The surface this binder covers is made mostly of strands and loops, with an exposed hydrophobic patch and a stretch rich in lysine and arginine. It belongs to a putative ATP-dependent zinc protease domain-containing protein from Bacteroidota. None of the binders here has been made or tested, and all structures and outcomes are computed.

Target sequence: MKNKKIETLLIGASDHIDLPEFELYNLACRIDTGAATSAIHCHNVQLVEKMGLPAVSFMLLDPEHPSYQDREYYSFDFKEKIIKNSFGQIEKRFSIKTILILFGRKFKTEMTLADRESMKYPVLLGRRLLRRGFIVDVRLKDLSYRQKIANFSCE

Starting binder, a 67-residue minibinder: QQQVEDDEDGDGMDPGLIELLSEEELAELQRLFRRYKKENPGESAYEILKRAAREVERRRRRRRRQQ

At the outset, the binder's two helices rest on target Leu53, Pro54 and Phe78, while its acidic N-terminal loop reaches target Lys79, Thr109 and Arg132. Each variant is built on, and compared with, the best design so far, called the parent. Changes are always in the binder.

Q: Do Gln2Glu and Val4Ile help or hurt predicted binding?

A: Neither. These loop positions make no lasting contact with the target before or after, although the pose shifts. The parent stays.

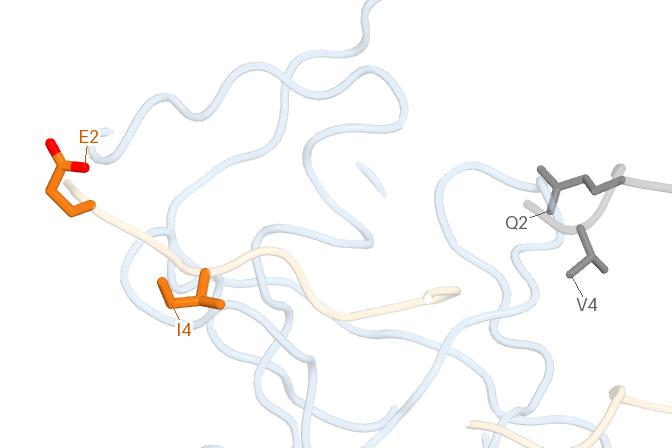
Gln2Glu and Val4Ile, with the old binder overlaid on the new pose, old side chains gray and new ones orange; target residues, blue in close-ups, are too distant to appear. Here and below, any dashes link polar atoms that lie close in one sampled model; only those that persist from model to model count as bonds in the text.

Q: Verdict on Val4Ile with Glu5Ile?

A: Neutral, by prediction. Both positions were free. Now Ile4 lies against target Lys106 and Lys108, while Ile5 forms backbone hydrogen bonds with those lysines and touches Phe107. The added contacts bring no clear benefit, and neither change is kept.

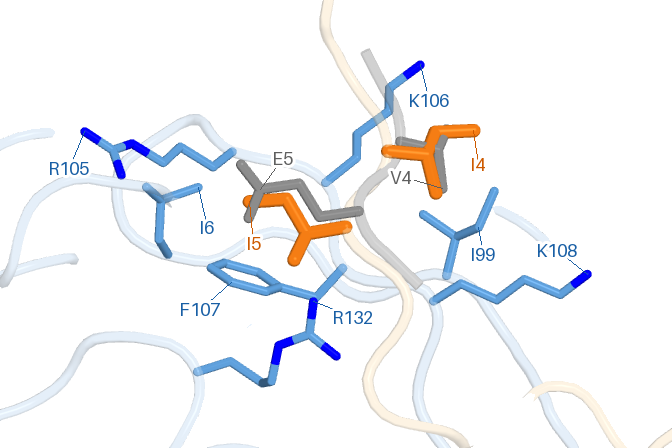
Val4Ile and Glu5Ile beside target Lys106, Phe107 and Lys108.

Q: Is the Gln30Met, Tyr46Asp variant a weaker or stronger partner for the target?

A: Weaker, the prediction says, with no reliable pose. In the parent, Gln30 in the first helix hydrogen-bonds to the backbone of target Met51, and Tyr46 in the second covers target Phe78, Lys79 and Glu80. Methionine cannot supply that bond, and aspartate would replace a ring with negative charge near Glu80. Either could be responsible.

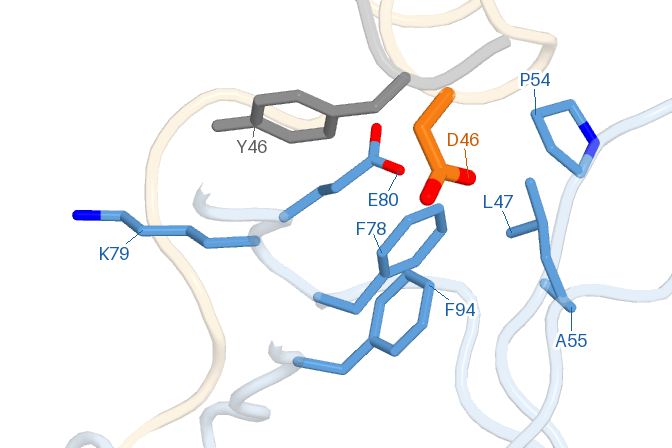
Tyr46Asp, overlaid on the parent's pose, near target Phe78, Lys79 and Glu80.

Q: Do Glu5Gly and Glu8Tyr weaken the interaction?

A: No, the modelled interaction is essentially unaffected. Position 5 stays free, and position 8 gives up only a glancing contact with target Arg128 and Arg131. The pose shifts and binder Asp9 pairs with Arg128, perhaps compensating. The parent stands.

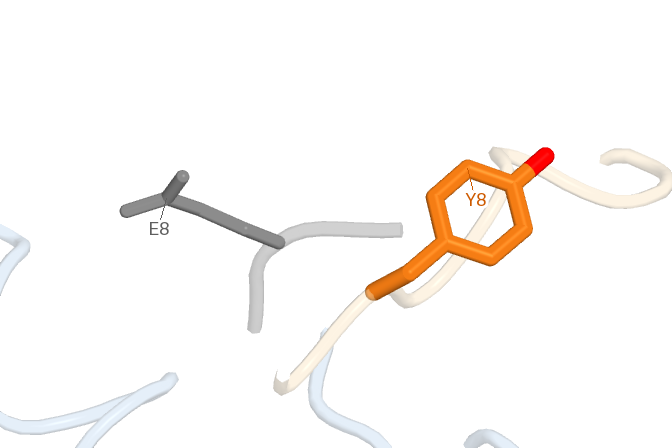
Glu8Tyr, with the old binder overlaid on the new pose and no target residue in range.

Q: Do Asp6Glu, Pro15Glu and Leu49Tyr help or hurt?

A: They hurt predicted binding badly, leaving the pose uncertain. Asp6 had a backbone hydrogen bond to target Arg132, Pro15 rested on target Lys97 and Lys108, and Leu49 met target Pro54 and Phe78. Losing proline may loosen the loop, and tyrosine may crowd the helix's contact face, but the effects cannot be separated.

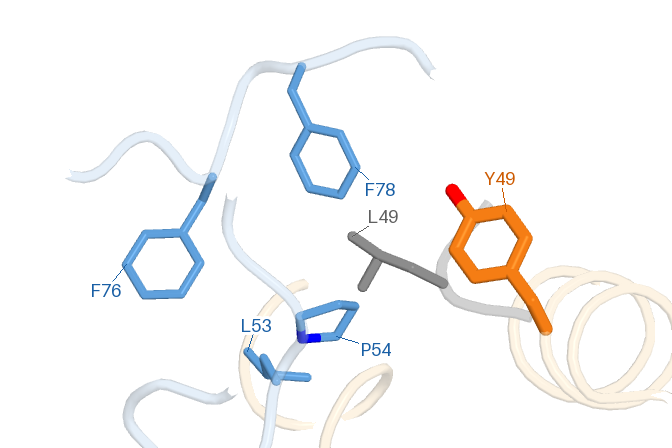
Leu49Tyr, overlaid on the parent's pose, by target Leu53, Pro54, Phe76 and Phe78.

Q: Verdict on Asp7Gln, Asp9Val and Pro15Asn?

A: Detrimental in the model, which finds no dependable placement. The parent's Asp7 touches target Thr109 and Arg132, and its Asp9 forms a salt bridge with target Lys79. Removing acids that face basic residues probably costs attraction, and Pro15 is again lost.

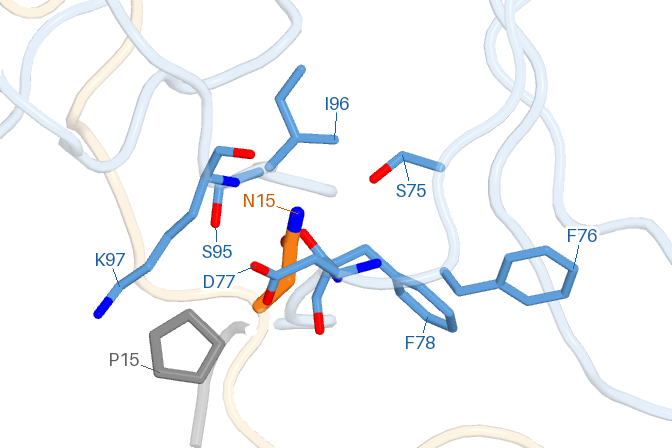
Pro15Asn, overlaid on the parent's pose, near target Phe76, Asp77 and Lys97.

Q: Is the Glu5Ile, Tyr46Trp variant a weaker or stronger partner?

A: Stronger, as predicted. Trp46 covers target Phe78, Lys79 and Glu80 with a broader ring than tyrosine's and adds a hydrogen bond to the Glu80 backbone. Ile5 again pairs with the target's Lys106 to Lys108 strand, and binder Glu8 gains a salt bridge to Arg128. Glu5Ile brought no gain alongside Val4Ile, which points toward tryptophan without proving it. This becomes the parent.

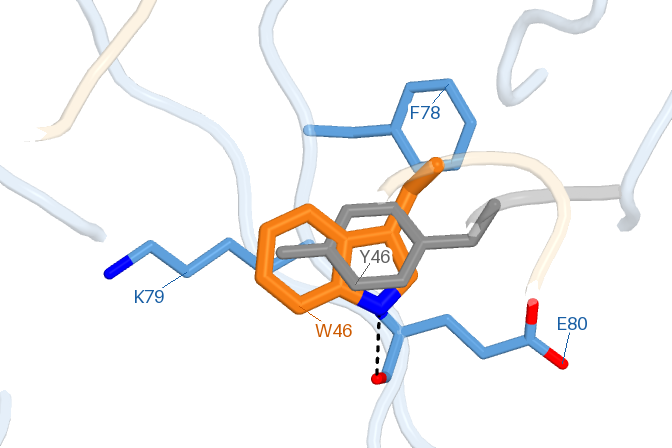
Tyr46Trp against target Phe78, Lys79 and Glu80.

Q: Do Glu8Trp and Asp11Trp weaken the interaction?

A: Yes, they are expected to. Both loop acids formed salt bridges with target Lys79, and Glu8 also with Arg128. In a shifted pose, Trp8 finds no stable contact, while Trp11 spreads across target residues including Asp77, Phe78 and Lys97. Bulk apparently does not repay the lost charge pairing.

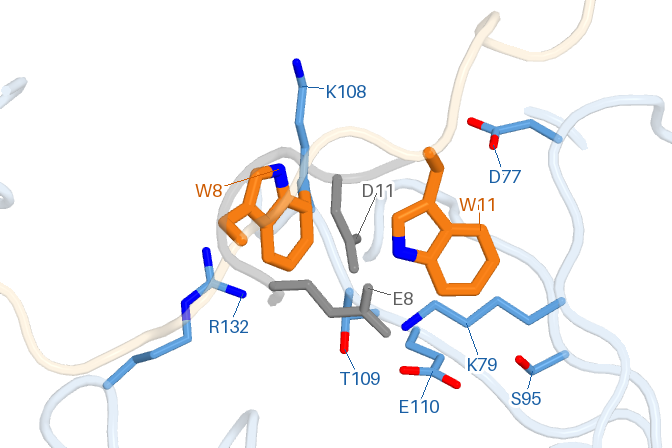
Glu8Trp and Asp11Trp, with the old binder overlaid on the new pose, near target Asp77, Lys79 and Glu110.

Q: Do Gln1Phe and Asp7Pro help or hurt?

A: They hurt, by prediction. Position 1 is free either way, but Asp7 made hydrogen bonds with target Lys108, Thr109, Glu110 and Arg132. Pro7 keeps none, and the pose changes. Proline lacks both a backbone NH and a polar side chain, a likely explanation.

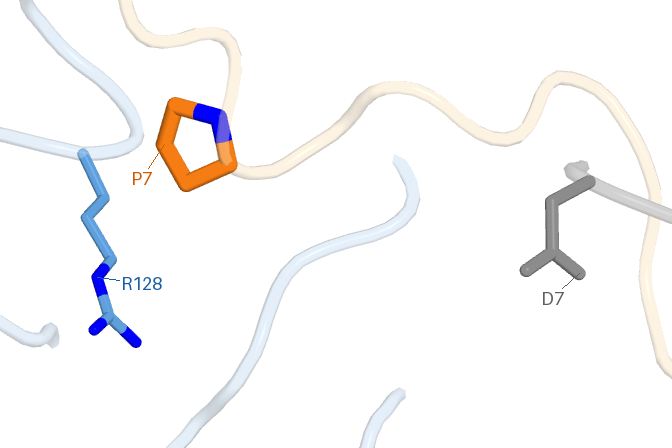
Asp7Pro, with the old binder overlaid on the new pose, near target Arg128.

Q: Verdict on Pro15Glu with Gln30Phe?

A: Strongly detrimental to computed binding, with no trustworthy pose. Pro15 lay against target Lys108, and glutamate there would bring a flexible, charged residue near target Glu21 and Asp77. Phenylalanine cannot reproduce Gln30's hydrogen bond to target Met51. Both are plausible causes.

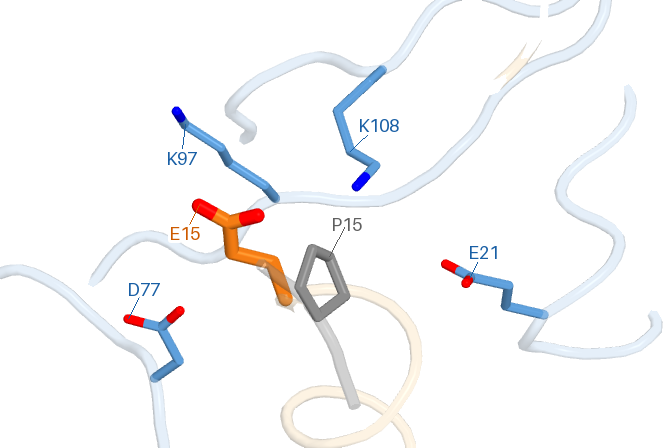
Pro15Glu among target Glu21, Asp77, Lys97 and Lys108.

Q: Is the Met13Leu, Pro15Glu variant a weaker or stronger partner?

A: Much weaker, the model suggests, and its position is unresolved. Met13 sat on target Phe76 and Asp77, and leucine preserves its hydrophobic character. Suspicion falls more on Pro15Glu, now shared by several large setbacks.

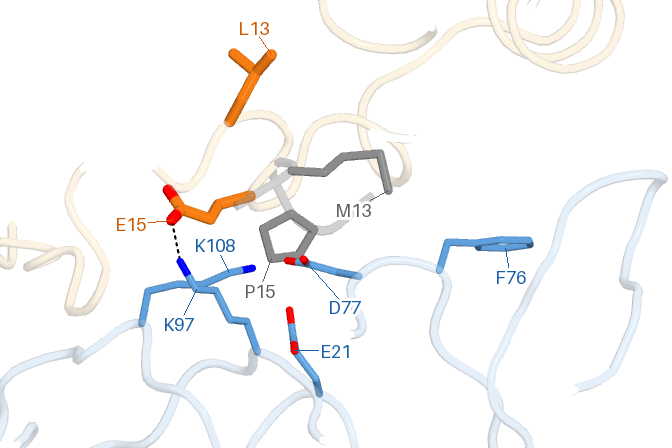
Met13Leu and Pro15Glu near target Phe76, Asp77 and Lys108.

Q: Do Asp7Tyr, Asp11Glu and Gln30Ala weaken the interaction?

A: Yes, the predicted interaction weakens sharply, and no convincing pose emerges. Tyrosine may not fit Asp7's polar niche by target Thr109, glutamate lengthens the acid that met target Lys79, and alanine cannot bond to Met51 as Gln30 did. Their shares are unknown.

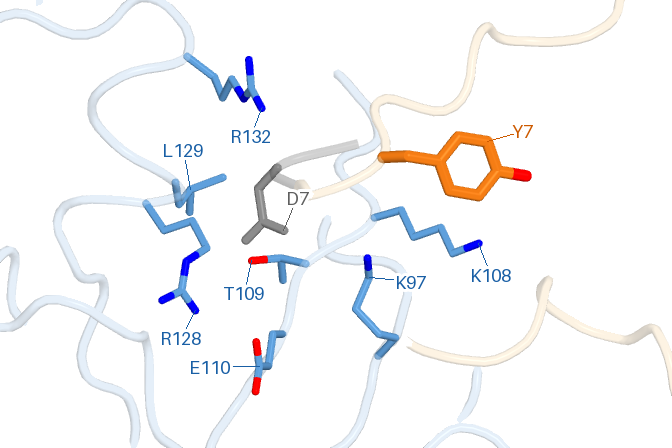
Asp7Tyr, overlaid on the parent's pose, near target Lys108, Thr109, Arg128 and Arg132.

Q: Do Gln3Glu and Ala45Ile help or hurt?

A: They help predicted binding. Gln3 only grazed target Lys106, whereas Glu3 forms a salt bridge with it. In the second helix, Ala45 touched target Pro54, and the larger Ile45 also reaches Leu47. Either added charge or fuller hydrophobic packing could explain the gain, which comes despite Trp46 losing its hydrogen bond. Both changes pass to the new parent.

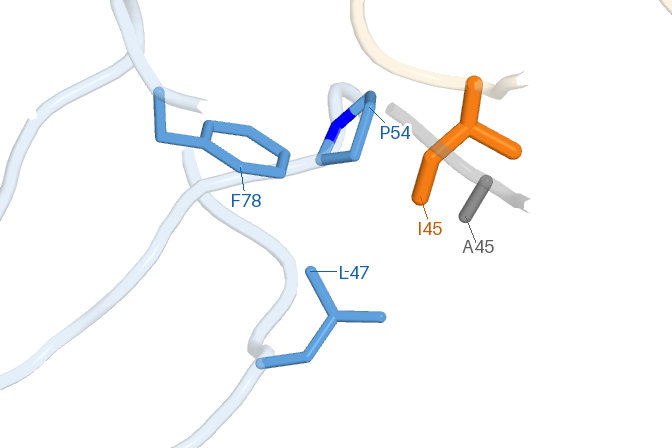
Ala45Ile beside target Leu47, Pro54 and Phe78.

Q: Verdict on Met13Tyr with Ile45Thr?

A: Very detrimental, as modelled. Met13 touched target Phe76 and made backbone hydrogen bonds to Asp77 and Lys108, but Tyr13 only brushes Lys108. Smaller, polar Thr45 keeps target Pro54 and loses Leu47. The loop's contacts also rearrange, so both sites may contribute.

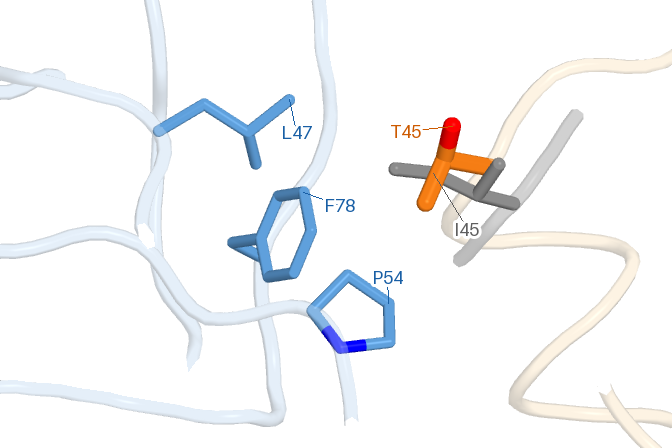
Ile45Thr beside target Leu47, Pro54 and Phe78.

Q: Is the Leu26Gln, Leu49Met variant a weaker or stronger partner?

A: Far weaker, by prediction. Leu26 in the first helix packed against target Met51, which polar Gln26 scarcely reaches. Met49 retains leucine's contacts with target Leu53, Pro54 and Phe76, and binder Glu19 loses a hydrogen bond to Tyr74. These modest differences do not fully explain so large a drop.

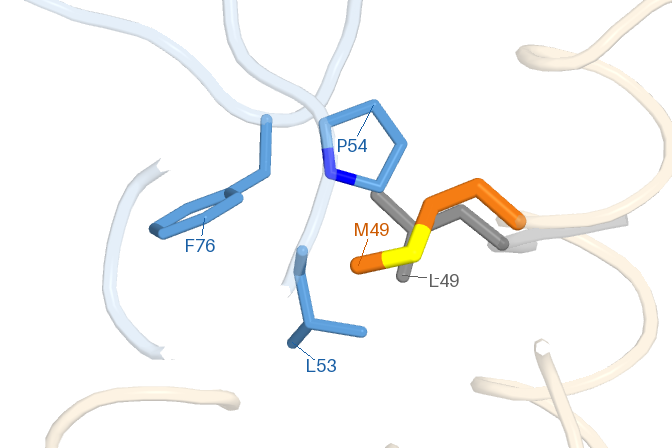
Leu49Met against target Leu53, Pro54 and Phe76.

Q: Do Met13Asn and Gln30Arg weaken the interaction?

A: Yes, greatly in the model, which cannot settle on a pose. Asparagine removes Met13's hydrophobic side chain from beside target Phe76. Arginine can donate hydrogen bonds, but may be too long and charged for Gln30's place on target Met51 and Leu53.

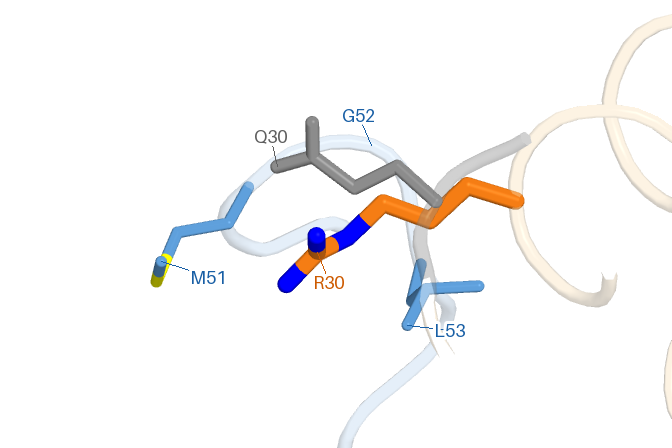
Gln30Arg by target Met51, Gly52 and Leu53.

Q: Do Met13Leu, Leu29Val and Ser44Pro help or hurt?

A: They help, the prediction indicates. Leu13 keeps the backbone bonds to target Asp77 and Lys108 but leaves Phe76, Val29 still touches target Leu53, and position 44 has no firm contact before or after. The contacts do not explain the gain, though proline might steady the start of the second helix. All three changes are kept, and leucine's acceptance here further implicates Pro15Glu in their earlier pairing.

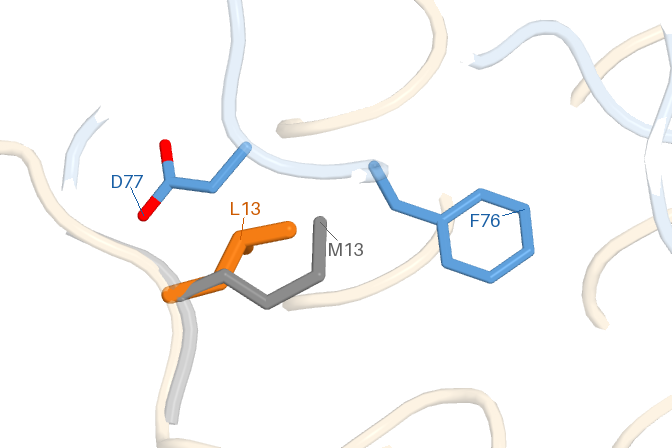
Met13Leu beside target Phe76 and Asp77.

This last variant is the best overall, with a confidently modelled interface and much better predicted binding than the start. It carries Gln3Glu, Glu5Ile, Met13Leu, Leu29Val, Ser44Pro, Ala45Ile and Tyr46Trp.

Final binder: QQEVIDDEDGDGLDPGLIELLSEEELAEVQRLFRRYKKENPGEPIWEILKRAAREVERRRRRRRRQQ

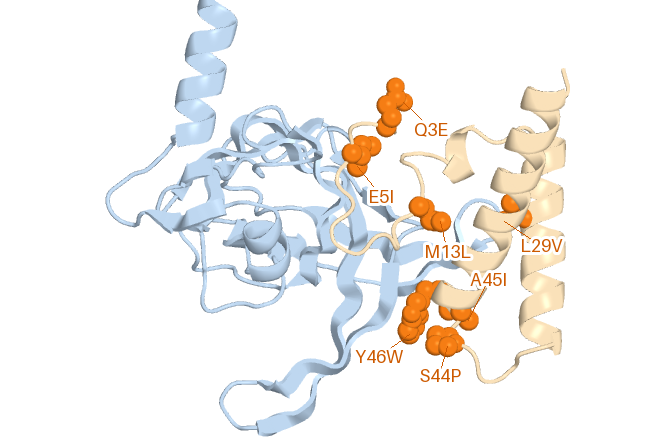
The final complex, with the target pale blue, the binder pale orange and side chains that differ from the start as orange spheres.

So what does this target want? The predictions favor hydrophobic cover for its Leu47, Met51, Leu53, Pro54 and Phe76, supplied by binder Ile18, Leu26, Val29, Phe33, Ile45 and Leu49. They also favor a broad aromatic at binder position 46, over target Phe78 to Glu80, and glutamine at 30 to bond with the Met51 backbone.

Along the target's basic stretch, they favor an acidic loop that can pair backbone to backbone with Lys106 and Lys108. The exact partners shift between models. In the final one, binder Asp6 meets Arg132, Asp7 and Asp11 meet Lys97, and Glu8 and Asp9 meet Arg128. Proline at binder position 15 and leucine or methionine at 13 complete the loop.

The predictions argue against replacing Pro15 or Gln30, giving up Asp7, trading the loop's salt bridges for bulky rings, and putting polar side chains at 13, 26 or 45 or aspartate at 46. Because changes always came in groups, each of these preferences remains an inference.